# Antibody variants against the iron-sulfur cluster assembly protein CyaY

Target, bacterial CyaY: MNESEFDKRATDTLLRIEQAIEESGADIDFEGAGGILTLEFANGSKIIINKQGAAKQIWVAARSGGFHYGYVNGEWVNDQGGGELFAELSRLVREQSGEDVTLGS

Starting antibody Fv, numbered sequentially along each chain: VH: QVQLVQSGAEVKKPGSSVKVSCKASGGTFSSLTISWVRQAPGQGLEYLGWIIVEYDIKKYNEKFKGRVTITADKSTSTAYMELSSLRSEDTAVYYCARSSGFFDDDETYFQYWGQGTMVTVSS VL: DVVMTQSPLSLPVTLGQPASISCRSSQSFLSETDLGKLYWFQQRPGQSPRRLIYKLSNRDSGVPDRFSGSGSGTDFTLKISRVEAEDVGVYYCMQAIQMRFTFGQGTKLEIK

Predicted complex (target, then binder):
């Protein structure tokens, strides 16, 4: 996947995450700027989602760690054990915020 | 020149708390990840937690079960680690270390270390 | 969490001879990104740890070229081609996968 293709797919994915949060109705503030999407929860904690062009990955920093997702067969897949981005992000949001959320992809 | 300067040695009673400071200089403090590691006398290195300063995102080692609190003060370029409910086995040298930011293309960890802070817990 | 197991824990070496320190992980490093998460540190007596090798095989600034790191899968090695007196200390491997840092137990290098 070339740089231009990565940028398009990753940008579309960050927009899809924003949409999923809005559709969930959860009390999650978000802000996107410069390829970084910041989620802020009612308890004041945050999750950061970043496009990483050099690695061609989406990077997520959360209370439980830093996670890296590569694009494989139409999905963003954790490079440690193959979990899909939206499923894993839903779990991270639930465990960190206490919101009972499933972010749809 | 990058430096991490830690607060001085402390002697504490069991059941009390200790708060160790780590002042960073050189570079932009908000772009850093600050990690905390301890070393009991004659023992190996034990990870405690980290903070991504810009976003106040923190991870703790679950072994400590909420006894560790990590914070940062951007206005003084200082990170803090507080360990509560101290026990004699918490006697150790406590180190801070810095990493390049999570968002750098060349993310690397534990590049620079503080001089260490001896914390002695005695009854 | 990924457990890092070092061997030997104590390594007496004759000056000028090679030394080899092994580090084994409880999980395989599956991708090129994973291999970039292996680090080595040196702690000389009475000093703070110092980063020696980052991202598997890259020497940090000021680290002599007699130090080299290598490995794949679950097995990683720090080699010193010719041990010098200043190499006395404890060596730690560390993994940084998902920023869930874990250290090996340390290997104490001593001059016989």
């Amino acid at each position: 996947m070339n740089e231009s293709e990565f940028d398009k797919r990753a940008t579309d994915t960050l927009l899809r995450i924003e949409q999923a949060i809005e559709e969930s109705g959860a009390d999650i503030d978000f802000e996107g700027a410069g390829g970084i999407l910041t989620l802020e929860f009612a308890n004041g904690s945050k999750i950061i989602i970043n496009k990483q062009g050099a690695a061609k990955q989406i990077w997520v920093a959360a209370r439980s760690g830093g996670f890296h997702y590569g694009y494989v067969n139409g999905e963003w897949v954790n490079d440690q054990g193959g979990g899909e981005l939206f499923a894993e992000l839903s779990r991270l949001v639930r465990e960190q915020s206490g919101e009972d959320v499933t972010l749809g992809s | 020149q990058v430096q991490l300067v830690q607060s001085g040695a402390e002697v504490k009673k069991p059941g009390s708390s200790v708060k160790v400071s780590c002042k960073a200089s050189g570079g932009t403090f908000s772009s850093l990840t600050i990690s905390w590691v301890r070393q009991a006398p004659g023992q190996g290195l034990e990870y405690l937690g980290w903070i991504i300063v810009e976003y106040d995102i923190k991870k703790y080692n679950e072994k400590f079960k909420g006894r560790v609190t990590i914070t940062a003060d951007k206005s003084t370029s200082t990170a803090y680690m507080e360990l509560s409910s101290l026990r004699s086995e918490d006697t150790a040298v406590y180190y801070c270390a810095r990493s390049s930011g999570f968002f750098d293309d060349d993310e690397t960890y534990f590049q620079y270390w503080g001089q260490g802070t001896m914390v002695t817990v005695s009854s | 969490d990924v457990v890092m197991t070092q061997s030997p824990l104590s390594l007496p070496v004759t000056l000028g001879q090679p030394a080899s320190i092994s580090c084994r992980s409880s999980q395989s490093f599956l991708s090129e990104t994973d291999l970039g998460k292996l680090y080595w540190f040196q702690q000389r007596p009475g000093q703070s740890p110092r980063r020696l090798i980052y991202k598997l095989s890259n020497r940090d600034s000021g680290v002599p070229d007699r130090f080299s790191g290598s490995g794949s899968g679950t097995d990683f090695t720090l080699k010193i081609s010719r041990v010098e007196a200043e190499d006395v200390g404890v060596y730690y491997c560390m993994q940084a996968i998902q920023m869930r840092f874990t250290f090996g137990q340390g290997t104490k290098l001593e001059i016989k």

All structures and outcomes here are computed predictions, not experimental measurements.

## Trial 1: light S31T/T33V

Q: Light S31 grazes target D79, and light T33 grazes target H68 and D79. What does S31T/T33V do?

A: The variant ranks about level with the start, which remains the running best. Light V33 rests against target D79, while light T31 makes no lasting contact. Neither original side chain seems essential.

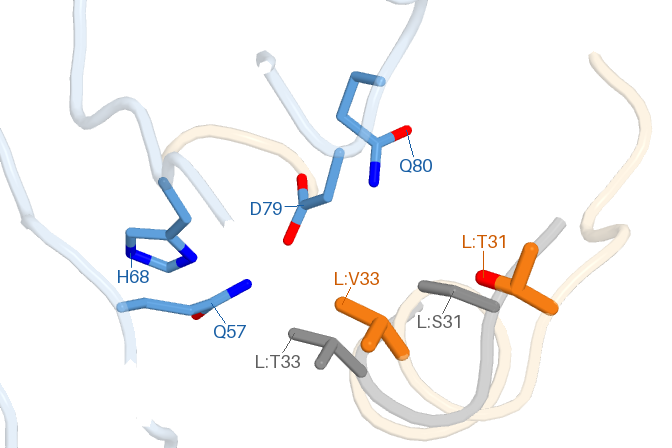
Light S31T/T33V near target H68 and D79, with old side chains gray, new ones orange and target residues blue. Here and below, any dashes link polar atoms that lie close in one sampled model; some don't hold up in repeat predictions, and the text doesn't count them.

## Trial 2: light T33S

Q: What if light T33, at the fringe of target H68 and D79, loses its methyl group through T33S?

A: The rank hardly moves, and the mutation is not kept. Serine hydrogen-bonds to target D79, but the bond apparently adds little, perhaps because water competes for it.

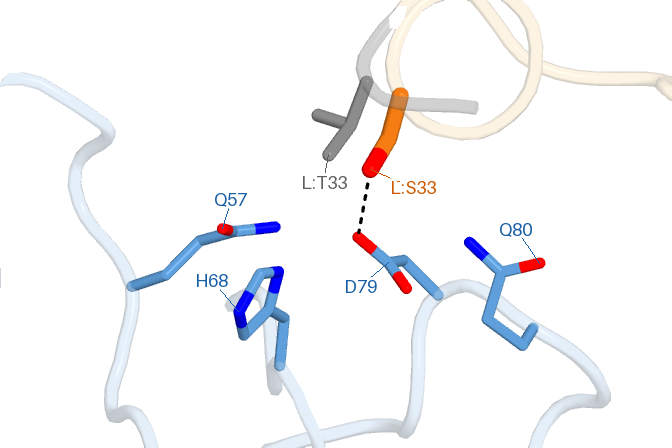
Light T33S beside target H68, D79 and Q80.

## Trial 3: light S31T/R100L

Q: Light S31 skims target D79, while light R100 hydrogen-bonds to the backbone of target S64 and lies against target F67. How does S31T/R100L fare?

A: It ranks far worse and cannot be reliably placed on the target. Light S31T is tolerated in trial 1, so suspicion falls on the leucine, whose side chain cannot replace arginine's hydrogen bond.

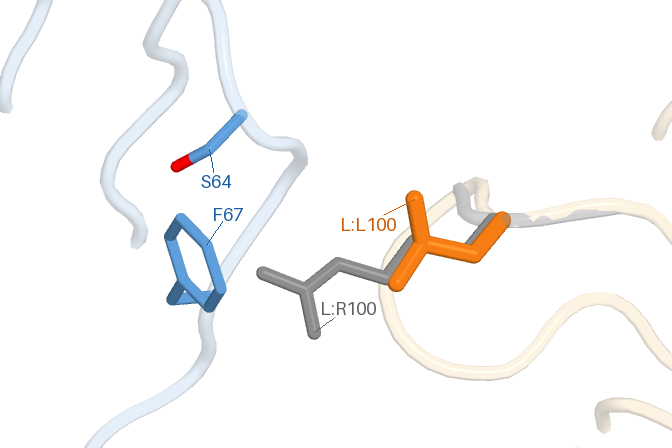
Light R100L near target S64 and F67, with the designs superimposed.

## Trial 4: heavy F103D

Q: Heavy F103, in CDR-H3, sits against target I48 and N50. What follows from F103D?

A: The design ranks far lower, with no dependable binding mode. A small, charged side chain is probably a poor substitute for an aromatic ring over this partly hydrophobic sheet.

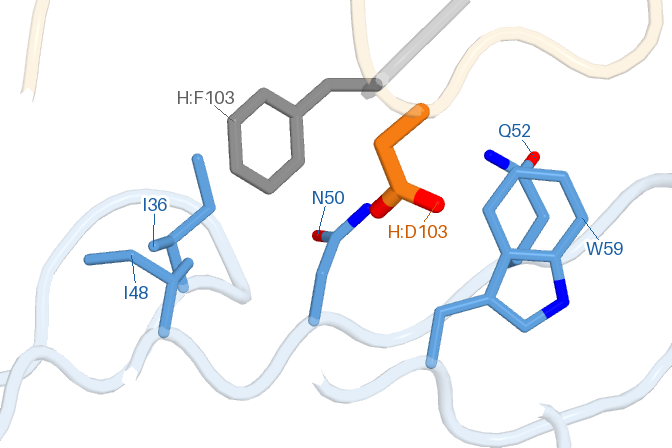
Heavy F103D near target I48, N50 and W59, with the designs superimposed.

## Trial 5: heavy I52W/D104F

Q: Heavy I52 just reaches target A61, and heavy D104 brushes target Q52 and W59. What happens when I52W/D104F makes both aromatic?

A: The pair ranks far worse, and its placement is uncertain. The larger side chains may crowd the interface or reshape the loops, though neither can be singled out.

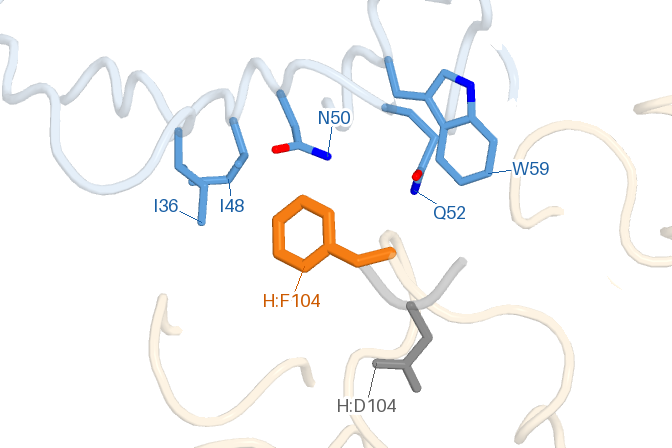
Heavy D104F near target Q52 and W59.

## Trial 6: heavy F103Y

Q: F103Y adds a hydroxyl to heavy F103, the ring on target I48 and N50. Does it matter?

A: The rank is essentially unchanged, so the start stays the running best. Tyrosine contacts target I36 instead. Heavy D104 gains a backbone hydrogen bond to target Q52, while light Q98 loses its bond to target N78. Set beside F103D, this suggests that either ring suits the position.

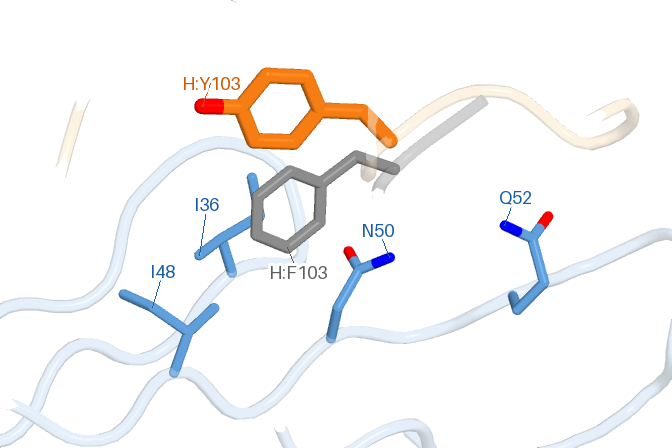
Heavy F103Y among target I36, I48 and N50.

## Trial 7: heavy I57L

Q: Heavy I57, in CDR-H2, contacts target K46, I48, A61 and A62. What comes of moving its branch point with I57L?

A: This variant ranks better and becomes the running best. Leucine keeps only the alanine contacts, but heavy F103 now reaches target W59 and heavy D105 hydrogen-bonds to target Q52. The new shape may let CDR-H3 settle more snugly.

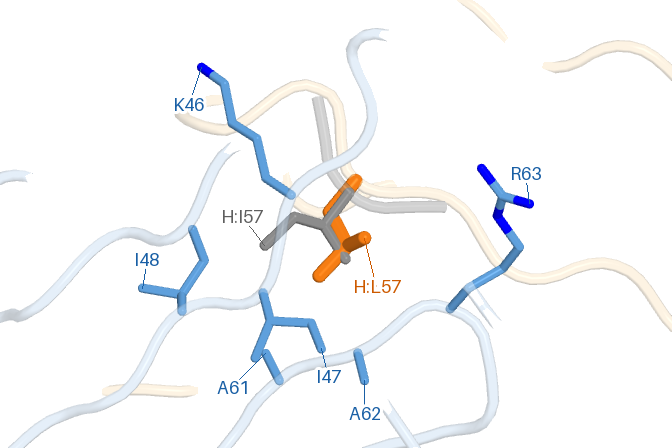
Heavy I57L beside target K46, I48, A61 and A62.

## Trial 8: heavy L57I and light Q98E

Q: Heavy L57 covers target A61 and A62. Light Q98 contacts target F67 and Q80, hydrogen-bonds to target N78 and pairs backbones with target G66. How do heavy L57I and light Q98E compare?

A: Together they rank lower. Isoleucine resumes its former contacts, and heavy F103 leaves target W59. Glutamate loses only the bond to target N78. Undoing trial 7 could explain the drop, so the glutamate's share is unclear.

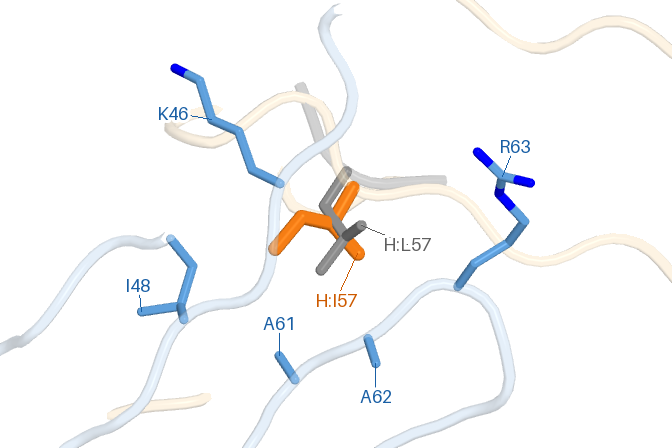
Heavy L57I near target I48, A61 and A62.

## Trial 9: heavy Y55A

Q: Heavy Y55 leans on target I48. What does removing its ring with Y55A do?

A: The design ranks worse. Alanine contacts target K46 and I48, but CDR-H3 trades partners, gaining contacts with target I36 and I48 while losing those with target N50, Q52 and G66. The tyrosine may help position that neighboring loop.

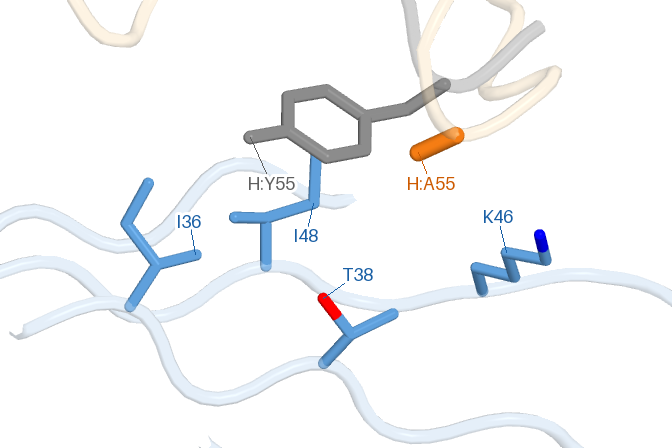
Heavy Y55A near target T38, K46 and I48.

## Trial 10: light T33S/D34S

Q: In the running best, light T33 rests on target D79, and light D34 lies close to that same acid. Where does T33S/D34S land?

A: It ranks higher, and both mutations join heavy I57L in the running best. Light S33 hydrogen-bonds to target D79 and light S34 grazes target Q80, although heavy D105 loses its bond to target Q52. Since T33S alone makes little difference in trial 2, the likelier cause is D34S relieving repulsion between negative charges.

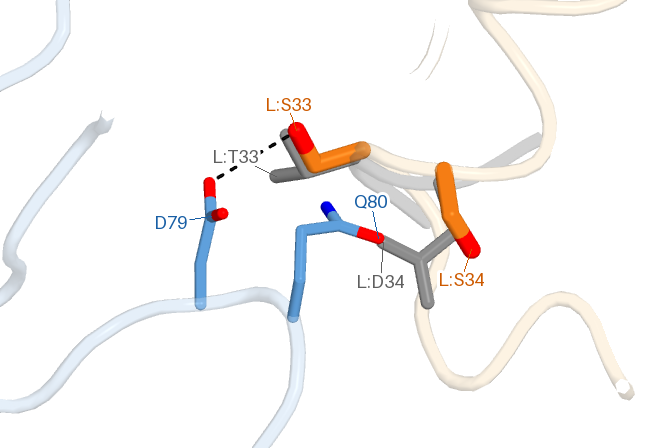
Light T33S/D34S beside target D79 and Q80.

## Trial 11: heavy W50F and light S33H

Q: Heavy W50 lightly brushes target A62 and G65, and light S33 bonds to target D79. What do heavy W50F and light S33H bring?

A: The combination ranks far lower. Phenylalanine finds no stable contact, histidine moves to target A55, and heavy F102 leaves target W59, V60 and A61. Dislodging that central ring probably hurts, but either mutation could be responsible.

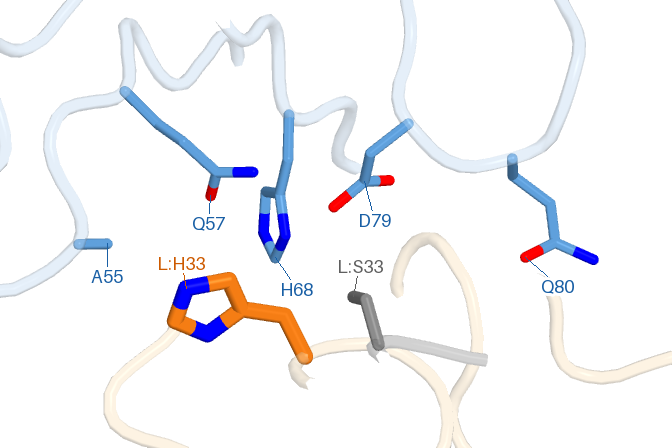
Light S33H with target A55, H68 and D79.

## Trial 12: heavy L57Y and light S33R

Q: Heavy L57 lies against target A61, A62 and R63, while light S33 bonds to target D79. What happens with heavy L57Y and light S33R?

A: The variant ranks far worse and docks differently. Tyrosine meets target I36, and arginine forms salt bridges with target D27 and D29. One or both bulkier residues may not fit the earlier arrangement, and the salt bridges apparently do not compensate.

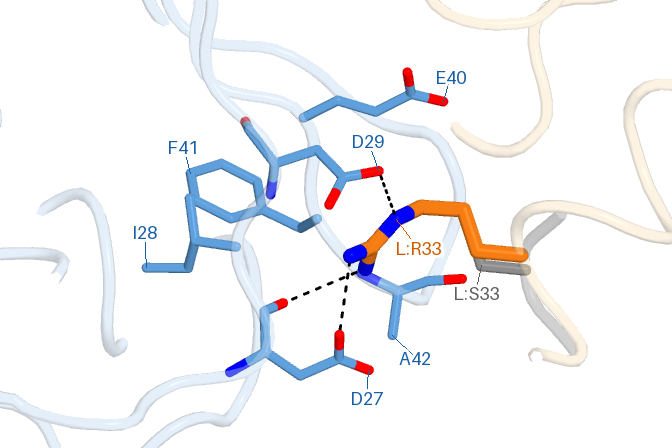
Light S33R near target D27, D29 and E40, with the designs overlaid.

## Trial 13: heavy D105N and light S34H

Q: Heavy D105 contacts target A54, and light S34 skims target Q80. How do heavy D105N and light S34H fare?

A: They rank far lower, leaving no trustworthy model of the complex. Lost charge or added bulk could matter, but these modest contacts do not explain so large a fall.

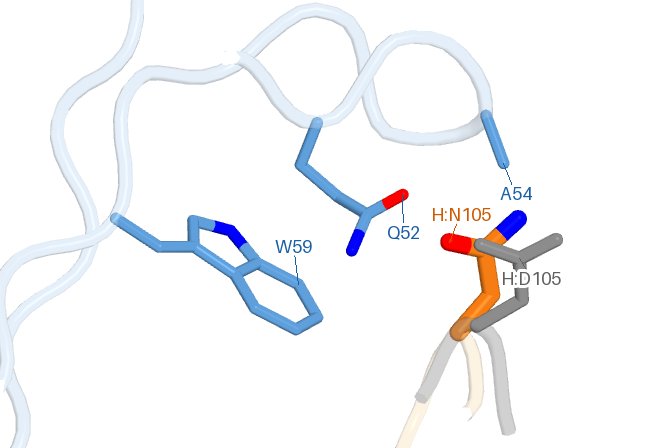
Heavy D105N near target Q52, A54 and W59, with the designs overlaid.

## Trial 14: heavy Y55M and light Q98L

Q: Heavy Y55 covers target I48, and light Q98 engages target G66, F67, N78 and Q80. What is the effect of heavy Y55M with light Q98L?

A: The antibody ranks far worse and adopts another orientation. Methionine lands on target A61 and G66, and leucine on target D29, F30, T38 and E40. Losing the ring, the hydrogen-bonding amide or both may undermine the earlier fit.

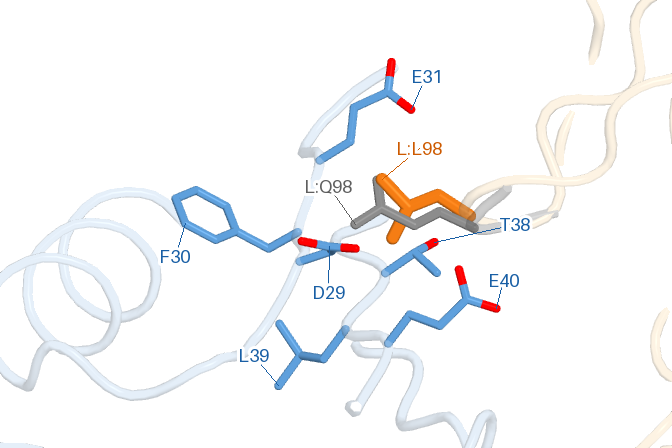
Light Q98L near target D29, F30, T38 and E40, with the designs overlaid.

## Trial 15: light S33D/K37H

Q: Light S33 bonds to target D79, and light K37 just reaches target H68. What does S33D/K37H change?

A: It ranks about the same, and the running best stands. Histidine still grazes target H68, while aspartate holds no steady contact. Again, the serine's hydrogen bond looks dispensable.

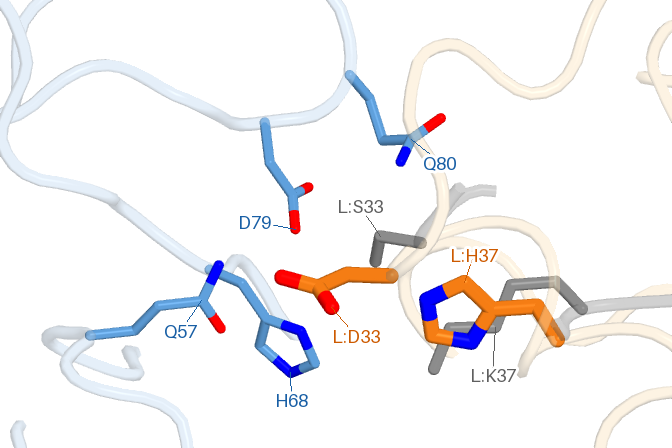
Light S33D/K37H near target H68 and D79.

## Trial 16: heavy Y55R

Q: What if Y55R replaces the ring of heavy Y55, on target I48, with a flexible, positive side chain?

A: The result ranks far lower. Arginine keeps the contact and hydrogen-bonds to target T38, but heavy F102 leaves target G66 and heavy F103 loses its backbone bond to target Q52. Heavy Y55A shares both losses, supporting the idea that tyrosine helps seat CDR-H3.

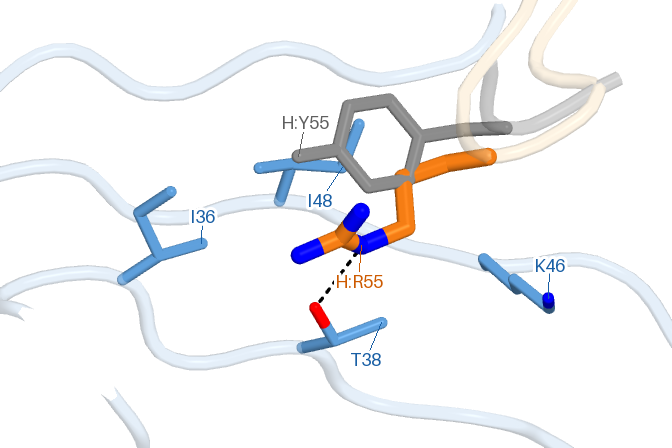
Heavy Y55R beside target T38, K46 and I48.

## Heavy I57L with light T33S/D34S

The best design overall comes from trial 10. It carries these three mutations, ranks far better than the start and has a confidently predicted interface.

Final sequence: VH: QVQLVQSGAEVKKPGSSVKVSCKASGGTFSSLTISWVRQAPGQGLEYLGWIIVEYDLKKYNEKFKGRVTITADKSTSTAYMELSSLRSEDTAVYYCARSSGFFDDDETYFQYWGQGTMVTVSS VL: DVVMTQSPLSLPVTLGQPASISCRSSQSFLSESSLGKLYWFQQRPGQSPRRLIYKLSNRDSGVPDRFSGSGSGTDFTLKISRVEAEDVGVYYCMQAIQMRFTFGQGTKLEIK

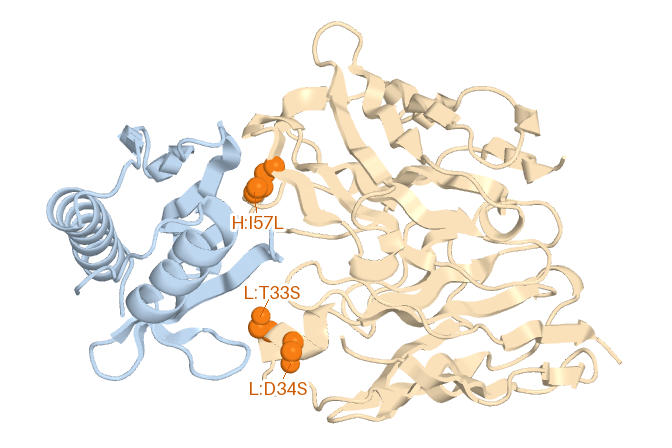
The final complex, with the target pale blue, the binder pale orange and side chains that differ from the start as orange spheres.

## What CyaY wants from a binder

The predictions favor aromatic and hydrophobic side chains over the target's sheet. Heavy F102 covers target W59, V60, A61, G66 and H68, while heavy F103, where tyrosine also serves, covers target I48, N50 and W59. Tyrosine is preferred at heavy 55, against target I48, and leucine at heavy 57, against target A61 to R63.

Polar residues complete the modelled interface. Heavy K59 rests on target R63 and S64, and heavy D105 on target A54. Light Q98 hydrogen-bonds to target G66 and N78, and light R100 to target S64. Near target D79, a small, neutral residue appears best at light 34, while light 33 is more forgiving.

The predictions disfavor aspartate at heavy 103 and alanine or arginine at heavy 55. Evidence from paired mutations, which is less certain, also argues against replacing heavy W50, heavy D105, light Q98 or light R100, and against adding bulk at heavy 52, 57 and 104 or light 33 and 34.